The target was the phosphocarrier protein HPr from Leptotrichiaceae.

Target sequence: MSKTVTIINETGIHTRPGSVIVKKAKEFKEDGTQIMLSYNGKEAKADSLVKILSLGIKKDAEVIVSAEGPSAEKAIEEMAELLSTLVD

Starting nanobody, numbered sequentially along its chain: QVQLVESGGGLVQPGGSLRLSCAASGFSLDGDDVNEVGWFRQAPGQGLEAVAAILGGDGDLYYADSVKGRFTISRDNSKNTLYLQMNSLRAEDTAVYYCAAFIIDYARGGLILPYWGQGTLVTVSS

Structure prediction before any mutation:
Amino acid sequence: MSKTVTIINETGIHTRPGSVIVKKAKEFKEDGTQIMLSYNGKEAKADSLVKILSLGIKKDAEVIVSAEGPSAEKAIEEMAELLSTLVD
Amino acid sequence: QVQLVESGGGLVQPGGSLRLSCAASGFSLDGDDVNEVGWFRQAPGQGLEAVAAILGGDGDLYYADSVKGRFTISRDNSKNTLYLQMNSLRAEDTAVYYCAAFIIDYARGGLILPYWGQGTLVTVSS
Repeated sequence: MSKTVTIINETGIHTRPGSVIVKKAKEFKEDGTQIMLSYNGKEAKADSLVKILSLGIKKDAEVIVSAEGPSAEKAIEEMAELLSTLVD
Repeated sequence: QVQLVESGGGLVQPGGSLRLSCAASGFSLDGDDVNEVGWFRQAPGQGLEAVAAILGGDGDLYYADSVKGRFTISRDNSKNTLYLQMNSLRAEDTAVYYCAAFIIDYARGGLILPYWGQGTLVTVSS
């Protein structure tokens, strides 16, 4: 399962918004659920700030959210909501 | 306080090698609050690029495609030091290299705070 989200933050995804993403991802990791973000053919574990930053996500980027594990469906919905409303 | 100090930069010919070191103080590189540690670089007129990192959780390694097979990141916990072994250096590797740590602040709800060194210059030129 996956969901596509458009980034509205003027400065894209850098350290501050990236840390919010990682915090959410770590909450799901406790039961073994792993969230992935994909952009421009690159994929990053959502619990890695370095990999998220390396994606180079800018304003209006279309990012694919996917997940595997016990809470995958909930994780996709919560992460997609977070990403779609994320601003500095 | 948290401090990161890079060393080992310098002038080297194409095809050469350098080993960068990043001495950490004020925290343990293998601490539970360390989400990630790594190396970034900035070439003249370019943005900041992630080069290599030791990722949180499983301890997976990240390498930028441009350095895979040539660079090796490692950590010596007894010396609290992060390393970047750079082999087969190319002119496009010329940059200021920064050590970074991304540390979880449990007192602020698990917010990840970035800490940066001052940088060390690597010049690859014949």

All structures and effects on binding were computed, and none was tested experimentally.

## Trial 1: N35A

Versus the starting design, the first incumbent, N35A was predicted to bind worse. N35, in the binder's CDR1, had formed a hydrogen bond with target K26. Alanine's methyl group cannot accept that bond, which may explain the loss, although the variant could not be placed reliably on the target. The mutation was dropped.

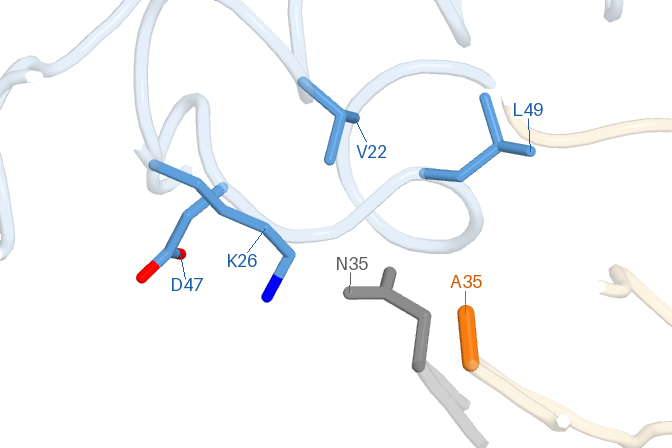
N35A beside target V22, K26, D47 and L49, with the old side chain gray, the new one orange and target residues blue. Each close-up shows one of several predicted models, with close polar atoms joined by dashes; a bond that most other predictions lack is treated as absent in the text.

## Trial 2: E36Y/L111N

E36Y/L111N weakened predicted binding, and the incumbent stayed. E36 in CDR1 had hydrogen-bonded to target S48 and the backbone of L49 and V50, while resting against all three. L111 in CDR3 had only grazed target S19. The new binding geometry was uncertain, but trading a well-connected carboxylate for a bulky ring seemed the likelier cause.

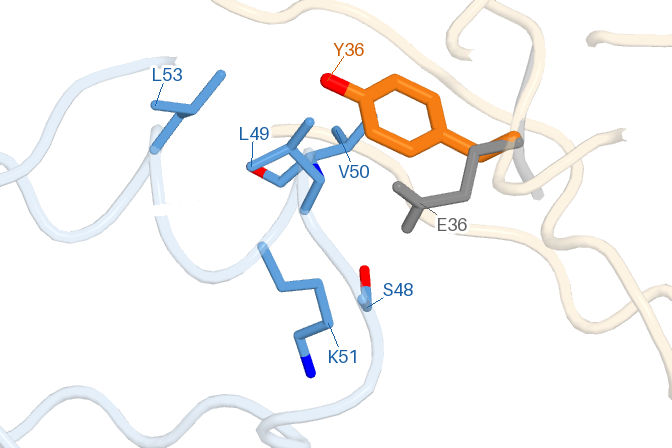
E36Y laid onto the earlier design's pose, near target S48, L49 and V50.

## Trial 3: E36Q/F102Y

Relative to the incumbent, E36Q/F102Y seemed to disfavor complex formation in the model and was discarded. Glutamine kept the shape of binder E36 but removed the charge that suits backbone NH groups. In CDR3, tyrosine added a hydroxyl to a ring that had lain against the hydrophobic target residues L49 and V50. Either could have hurt, and no dependable structure emerged to tell them apart.

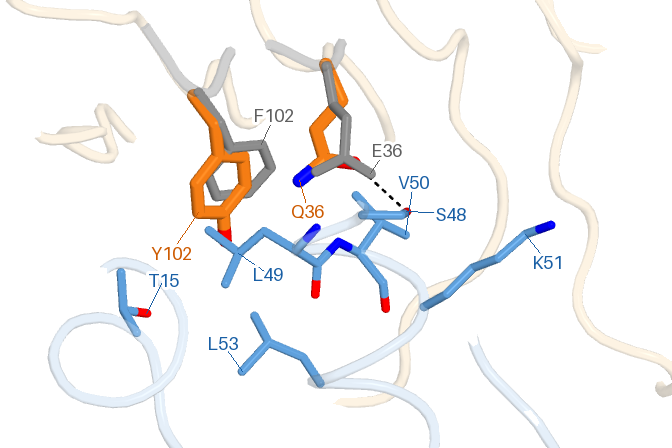
E36Q/F102Y with target T15, S48, L49 and V50.

## Trial 4: F102W

Against the incumbent, F102W likely lost on predicted binding and was not kept. This mutation isolated the CDR3 ring that touched target L49 and V50. Tryptophan is also aromatic, so the result suggested that size and shape mattered here. The variant's placement was too uncertain to establish a clash.

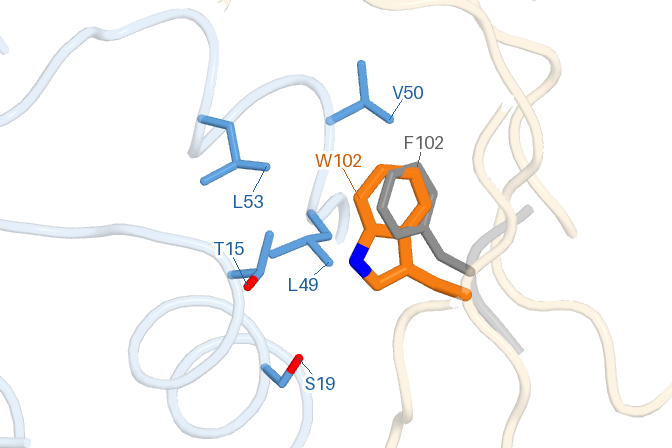
F102W among target T15, S19, L49, V50 and L53.

## Trial 5: Y62M/P114H

For binding to the target, Y62M/P114H was predicted to be roughly inconsequential, so the incumbent remained. Y62 in CDR2 had covered target V50, K51 and S54, and P114 in CDR3 had touched target T15. Methionine and histidine might have supplied similar packing, but without a trustworthy pose, contacts could not explain the tie.

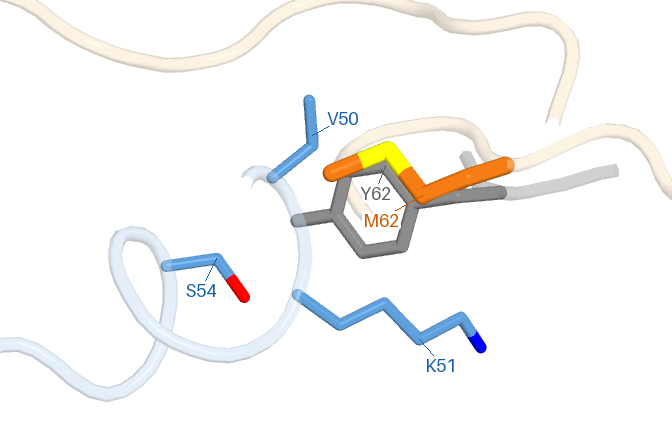
Y62M next to target V50, K51 and S54.

## Trial 6: E36W/G109D

My read on E36W/G109D was a probable loss in predicted affinity, and the incumbent held. Tryptophan could not accept the hydrogen bonds that binder E36 had received from the target backbone. Aspartate put a negative charge in CDR3 where G109 had brushed target K23, but the complex was too poorly defined to show whether a salt bridge formed.

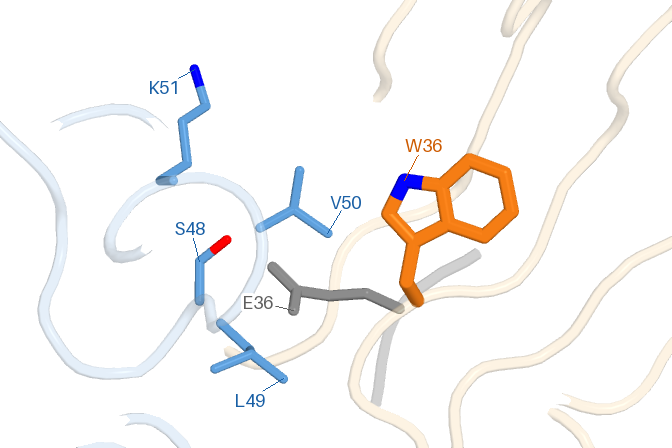
E36W alongside target S48, L49, V50 and K51.

## Trial 7: N35R/E36R

Versus the incumbent, N35R/E36R was expected to bind worse and was set aside. No reliable arrangement emerged, but the old contacts suggested two problems. Binder R35 would bring a positive charge toward target K26, and binder R36 would present hydrogen-bond donors to a stretch of target backbone that had engaged an acceptor.

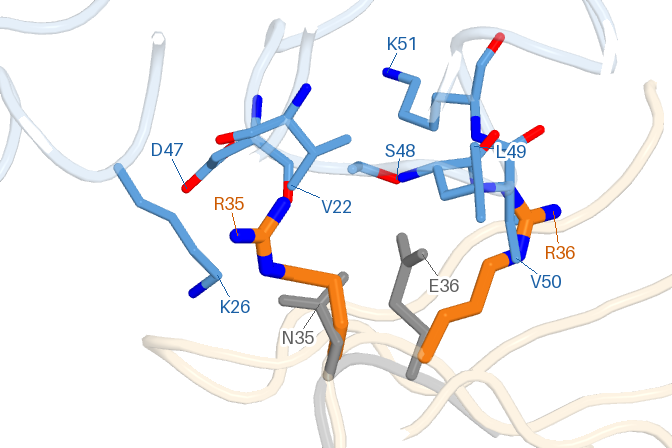
N35R/E36R overlaid on the earlier design's pose, with target K26, D47, S48, L49 and V50.

## Trial 8: N35D/E36M

N35D/E36M weakened computed binding and was not carried forward. Aspartate at binder position 35 could in principle pair with target K26, whereas methionine could not reproduce the polar bonds from binder E36 to target S48, L49 and V50. With both mutations made together and the pose unresolved, the effect of aspartate itself remained unknown.

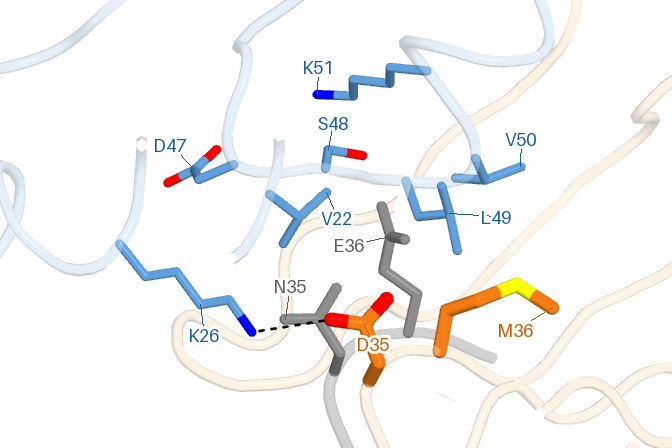
N35D/E36M near target K26, S48, L49 and V50.

## Trial 9: G109N

Relative to the incumbent, G109N seemed to leave modeled complex formation essentially unaffected. Asparagine only skimmed target K23, just as glycine had. This CDR3 position apparently had room for a small polar side chain but gained nothing from it, and glycine was retained.

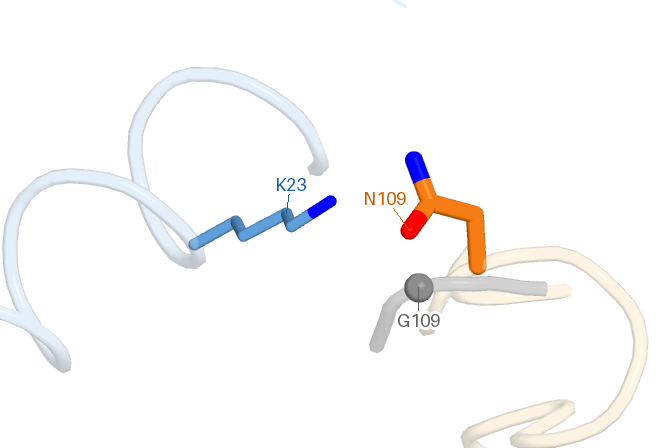
G109N beside target K23.

## Trial 10: E36V/G109Q

Against the incumbent, E36V/G109Q likely lost on predicted binding and was rejected. Valine is short and nonpolar, unable to replace the hydrogen bonds of binder E36 around target S48. Since binder position 109, beside target K23, had tolerated a similar amide, E36V was the stronger suspect, though no reliable pose confirmed this.

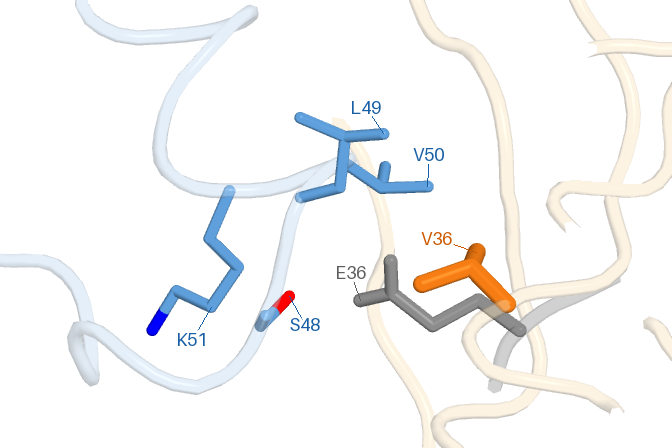
E36V placed on the earlier design's pose, with target S48, L49, V50 and K51.

## Trial 11: E36M/F102Y

For binding to the target, E36M/F102Y was predicted to be harmful, leaving the starting design as incumbent. Both binder positions had engaged target L49 and V50, with E36 supplying backbone hydrogen bonds and F102 a nonpolar surface. Making the first less polar and the second more polar plausibly spoiled that match, but the new contacts could not be determined.

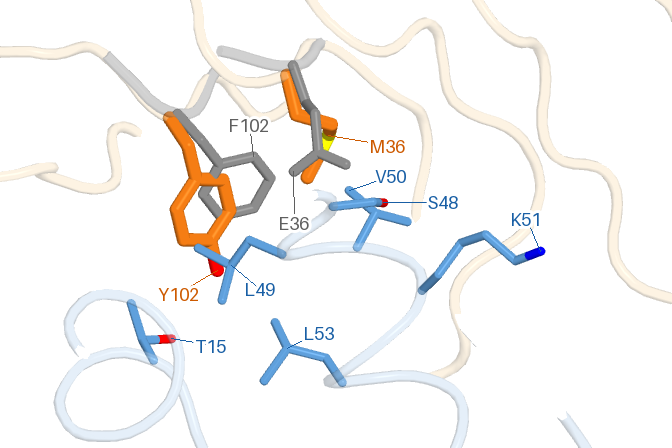
E36M/F102Y superimposed on the earlier design's pose, near target S48, L49 and V50.

## Trial 12: F102L/I112T

I read F102L/I112T as a probable loss in computed affinity, and neither mutation was kept. In CDR3, F102 had leaned on target L49 and V50, and I112 on target V22. Leucine and threonine are smaller than the residues they replaced, and threonine is more polar. Poorer hydrophobic coverage was a reasonable inference, although the variant's position on the target was uncertain.

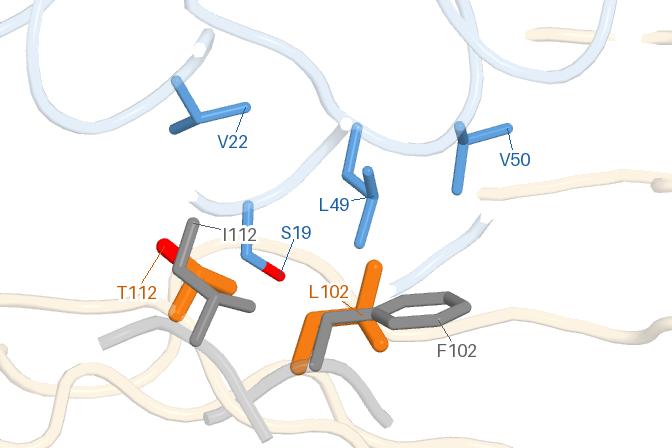
F102L/I112T with target S19, V22, L49 and V50.

## Trial 13: L55K/G57D

Versus the incumbent, L55K/G57D was predicted to bind better and took its place. In CDR2, L55 had rested against target S48 and K51, while G57 had made no lasting contact. Binder K55 still touched target S48 and added a salt bridge to target D47. Binder D57 bridged to target K26 and K29, and the unchanged binder D60 gained a bridge to target K51.

The new charges also had unfavorable neighbors, with binder K55 near target K29 and binder D57 near target D47. On this patch of mixed charge, the attractions apparently outweighed the repulsions. Neither mutation could be credited alone.

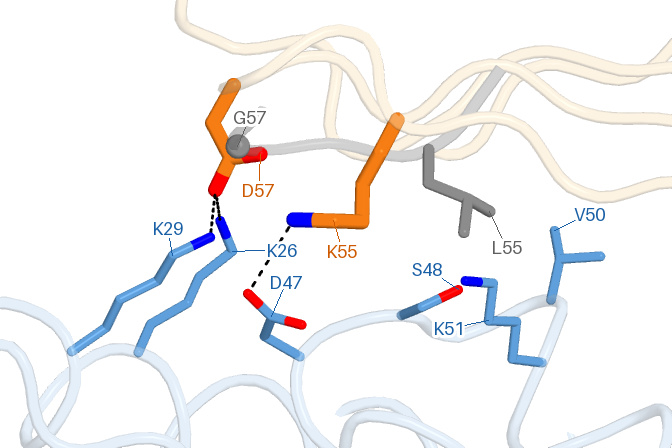
L55K/G57D among target K26, K29, D47, S48 and K51.

## Trial 14: Y62F/F102Y

Y62F/F102Y weakened predicted binding, so the L55K/G57D incumbent stood. Both binder rings kept their partners: target V50, K51 and S54 for position 62, and target L49 and V50 for position 102. Elsewhere, binder D57 lost its salt bridge to target K26, and binder I112 lost contact with target S19. Removing one hydroxyl and adding another may have shifted the fit, but the rings' own contacts did not explain the result.

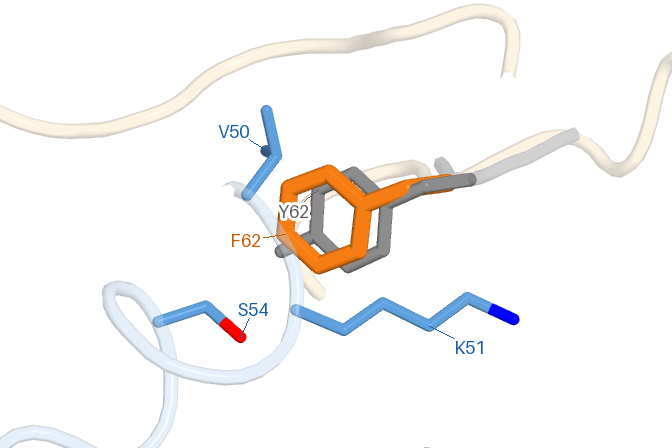
Y62F against target V50, K51 and S54.

## Trial 15: I112L

Relative to the incumbent, I112L seemed to favor complex formation in the model, and it was carried forward with L55K/G57D. Leucine preserved this CDR3 position's contacts with target S19 and V22 and also reached target L49. The two side chains are equal in size, so the different branching probably suited this hydrophobic surface better.

Other contacts shifted too. Binder N35 gained a hydrogen bond to the backbone of target D47, and binder L111 settled against target V20. The salt bridge from binder D57 to target K26 disappeared, as did a hydrogen bond from the binder's G109 backbone to target K23. Losing that bridge was therefore compatible with a better prediction.

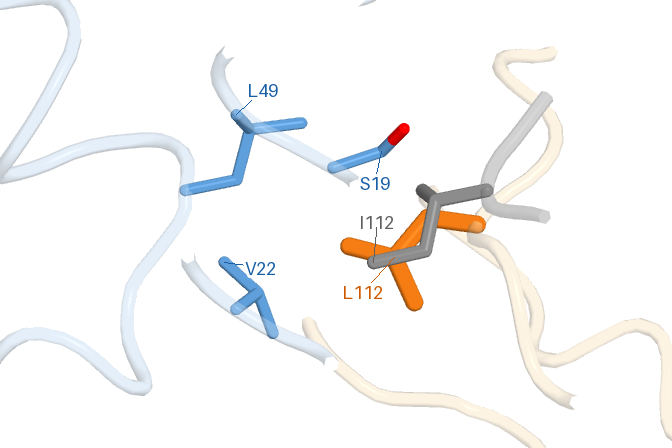
I112L with target S19, V22 and L49.

## Trial 16: L111M/L112V

Against the incumbent, L111M/L112V likely lost on computed binding, and both leucines stayed. Binder L111 had contacted target V20 and K23, whereas methionine touched target S19 instead. Binder V112 still met target V22 and formed a backbone hydrogen bond to target S19, but no longer reached target L49. The pair appeared to sacrifice more in hydrophobic packing than that bond returned.

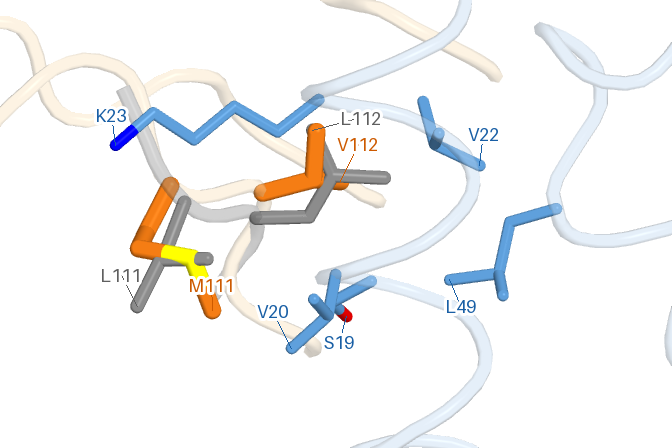
L111M/L112V beside target S19, V20, V22, K23 and L49.

## Trial 17: L61S/P114L

For binding to the target, L61S/P114L was predicted to be harmful and was dropped. In CDR2, serine gave up the marginal contact between L61 and target K51. In CDR3, leucine touched target T15 as proline had. These small differences did not account for the outcome, though losing proline's restraint on the loop might have contributed.

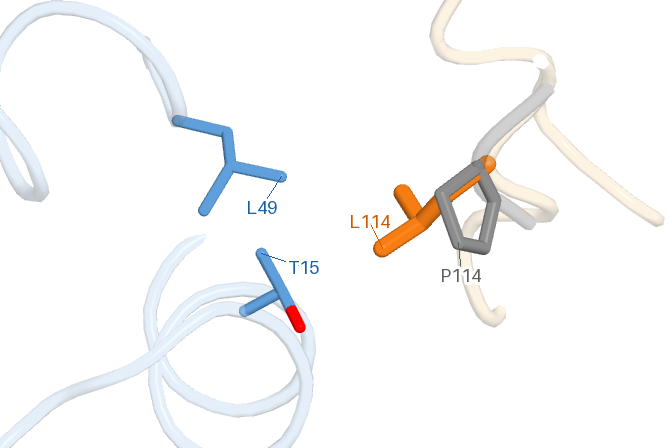
P114L near target T15 and L49.

## Trial 18: K55R/F102A

My read on K55R/F102A was a large loss in predicted affinity, and the incumbent was unchanged. Arginine preserved the charge with which binder K55 had paired with target D47, but alanine removed the entire binder ring that had covered target L49 and V50. The missing ring seemed the likelier cause, although the mutations were not separated and the variant could not be positioned with confidence.

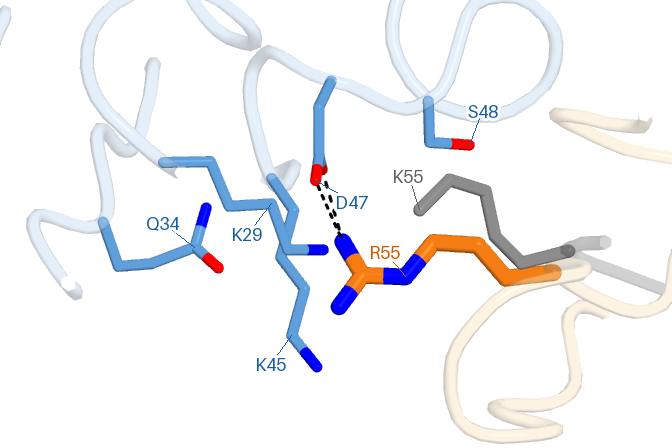
K55R with target K29, K45, D47 and S48.

## Trial 19: R108Q/L113R

Versus the incumbent, R108Q/L113R was predicted to bind better and was adopted. Neither CDR3 position touched the target consistently before or after, so direct contacts did not explain the gain. The pair moved a positive charge along the loop and removed a hydrophobic side chain, which might have altered the loop's preferred shape.

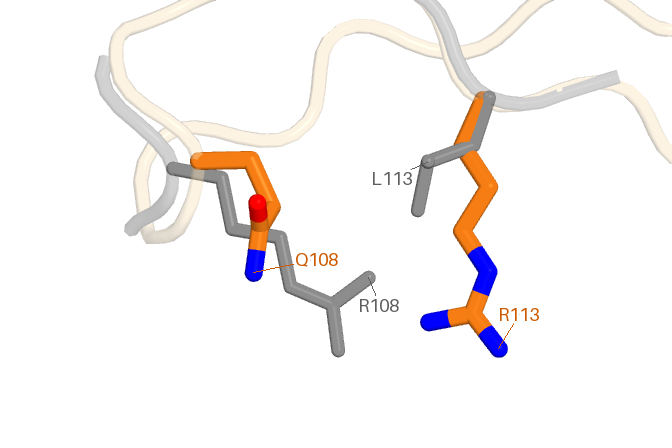
R108Q/L113R, with no target residue close enough to be drawn.

## The resulting design

The best design carried L55K/G57D/R108Q/I112L/L113R. It was predicted to bind far better than the starting nanobody, and its interface was modeled with confidence.

Final sequence: QVQLVESGGGLVQPGGSLRLSCAASGFSLDGDDVNEVGWFRQAPGQGLEAVAAIKGDDGDLYYADSVKGRFTISRDNSKNTLYLQMNSLRAEDTAVYYCAAFIIDYAQGGLLRPYWGQGTLVTVSS

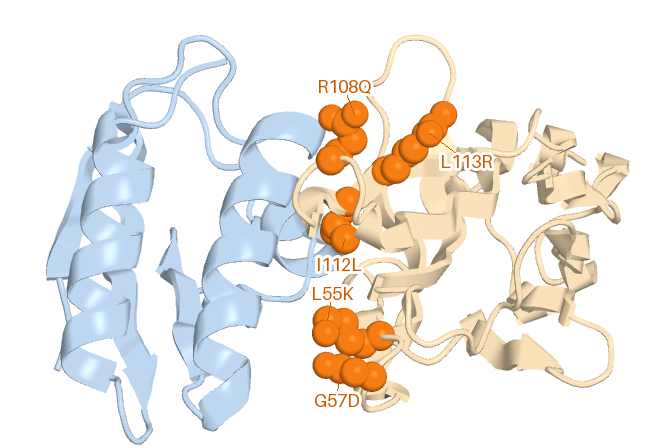
The whole final complex, with the target pale blue, the binder pale orange and side chains that differ from the start as orange spheres.

## What the predictions favored

The modeled interface centered on target S48, L49 and V50. Binder E36 hydrogen-bonded to this segment, while binder F40, A53, Y62 and F102 surrounded target V50. The predictions favored keeping glutamate at binder position 36 and phenylalanine at 102. Every variant that replaced either fared worse, although only F102W was tested alone. They also favored asparagine at binder position 35, which bonded to target K26 and the backbone of target D47.

Beside this center, the target helix bearing V20, V22 and K23 suited leucines at binder positions 111 and 112, with leucine preferred to isoleucine at 112. Binder I104 and P114 added packing against target K26 and T15, respectively. The charged rim favored complementary partners: binder K55 for target D47, binder D57 for target K29, binder D60 for target K45 and K51, and binder D65 for target K42.

For the binder, the predictions argued against removing the hydrogen-bond acceptors at 35 and 36, resizing the ring at 102 or adding a hydroxyl to it, and shortening the side chain at 112. They favored preserving that core while refining the hydrophobic fit and charge pairing around it.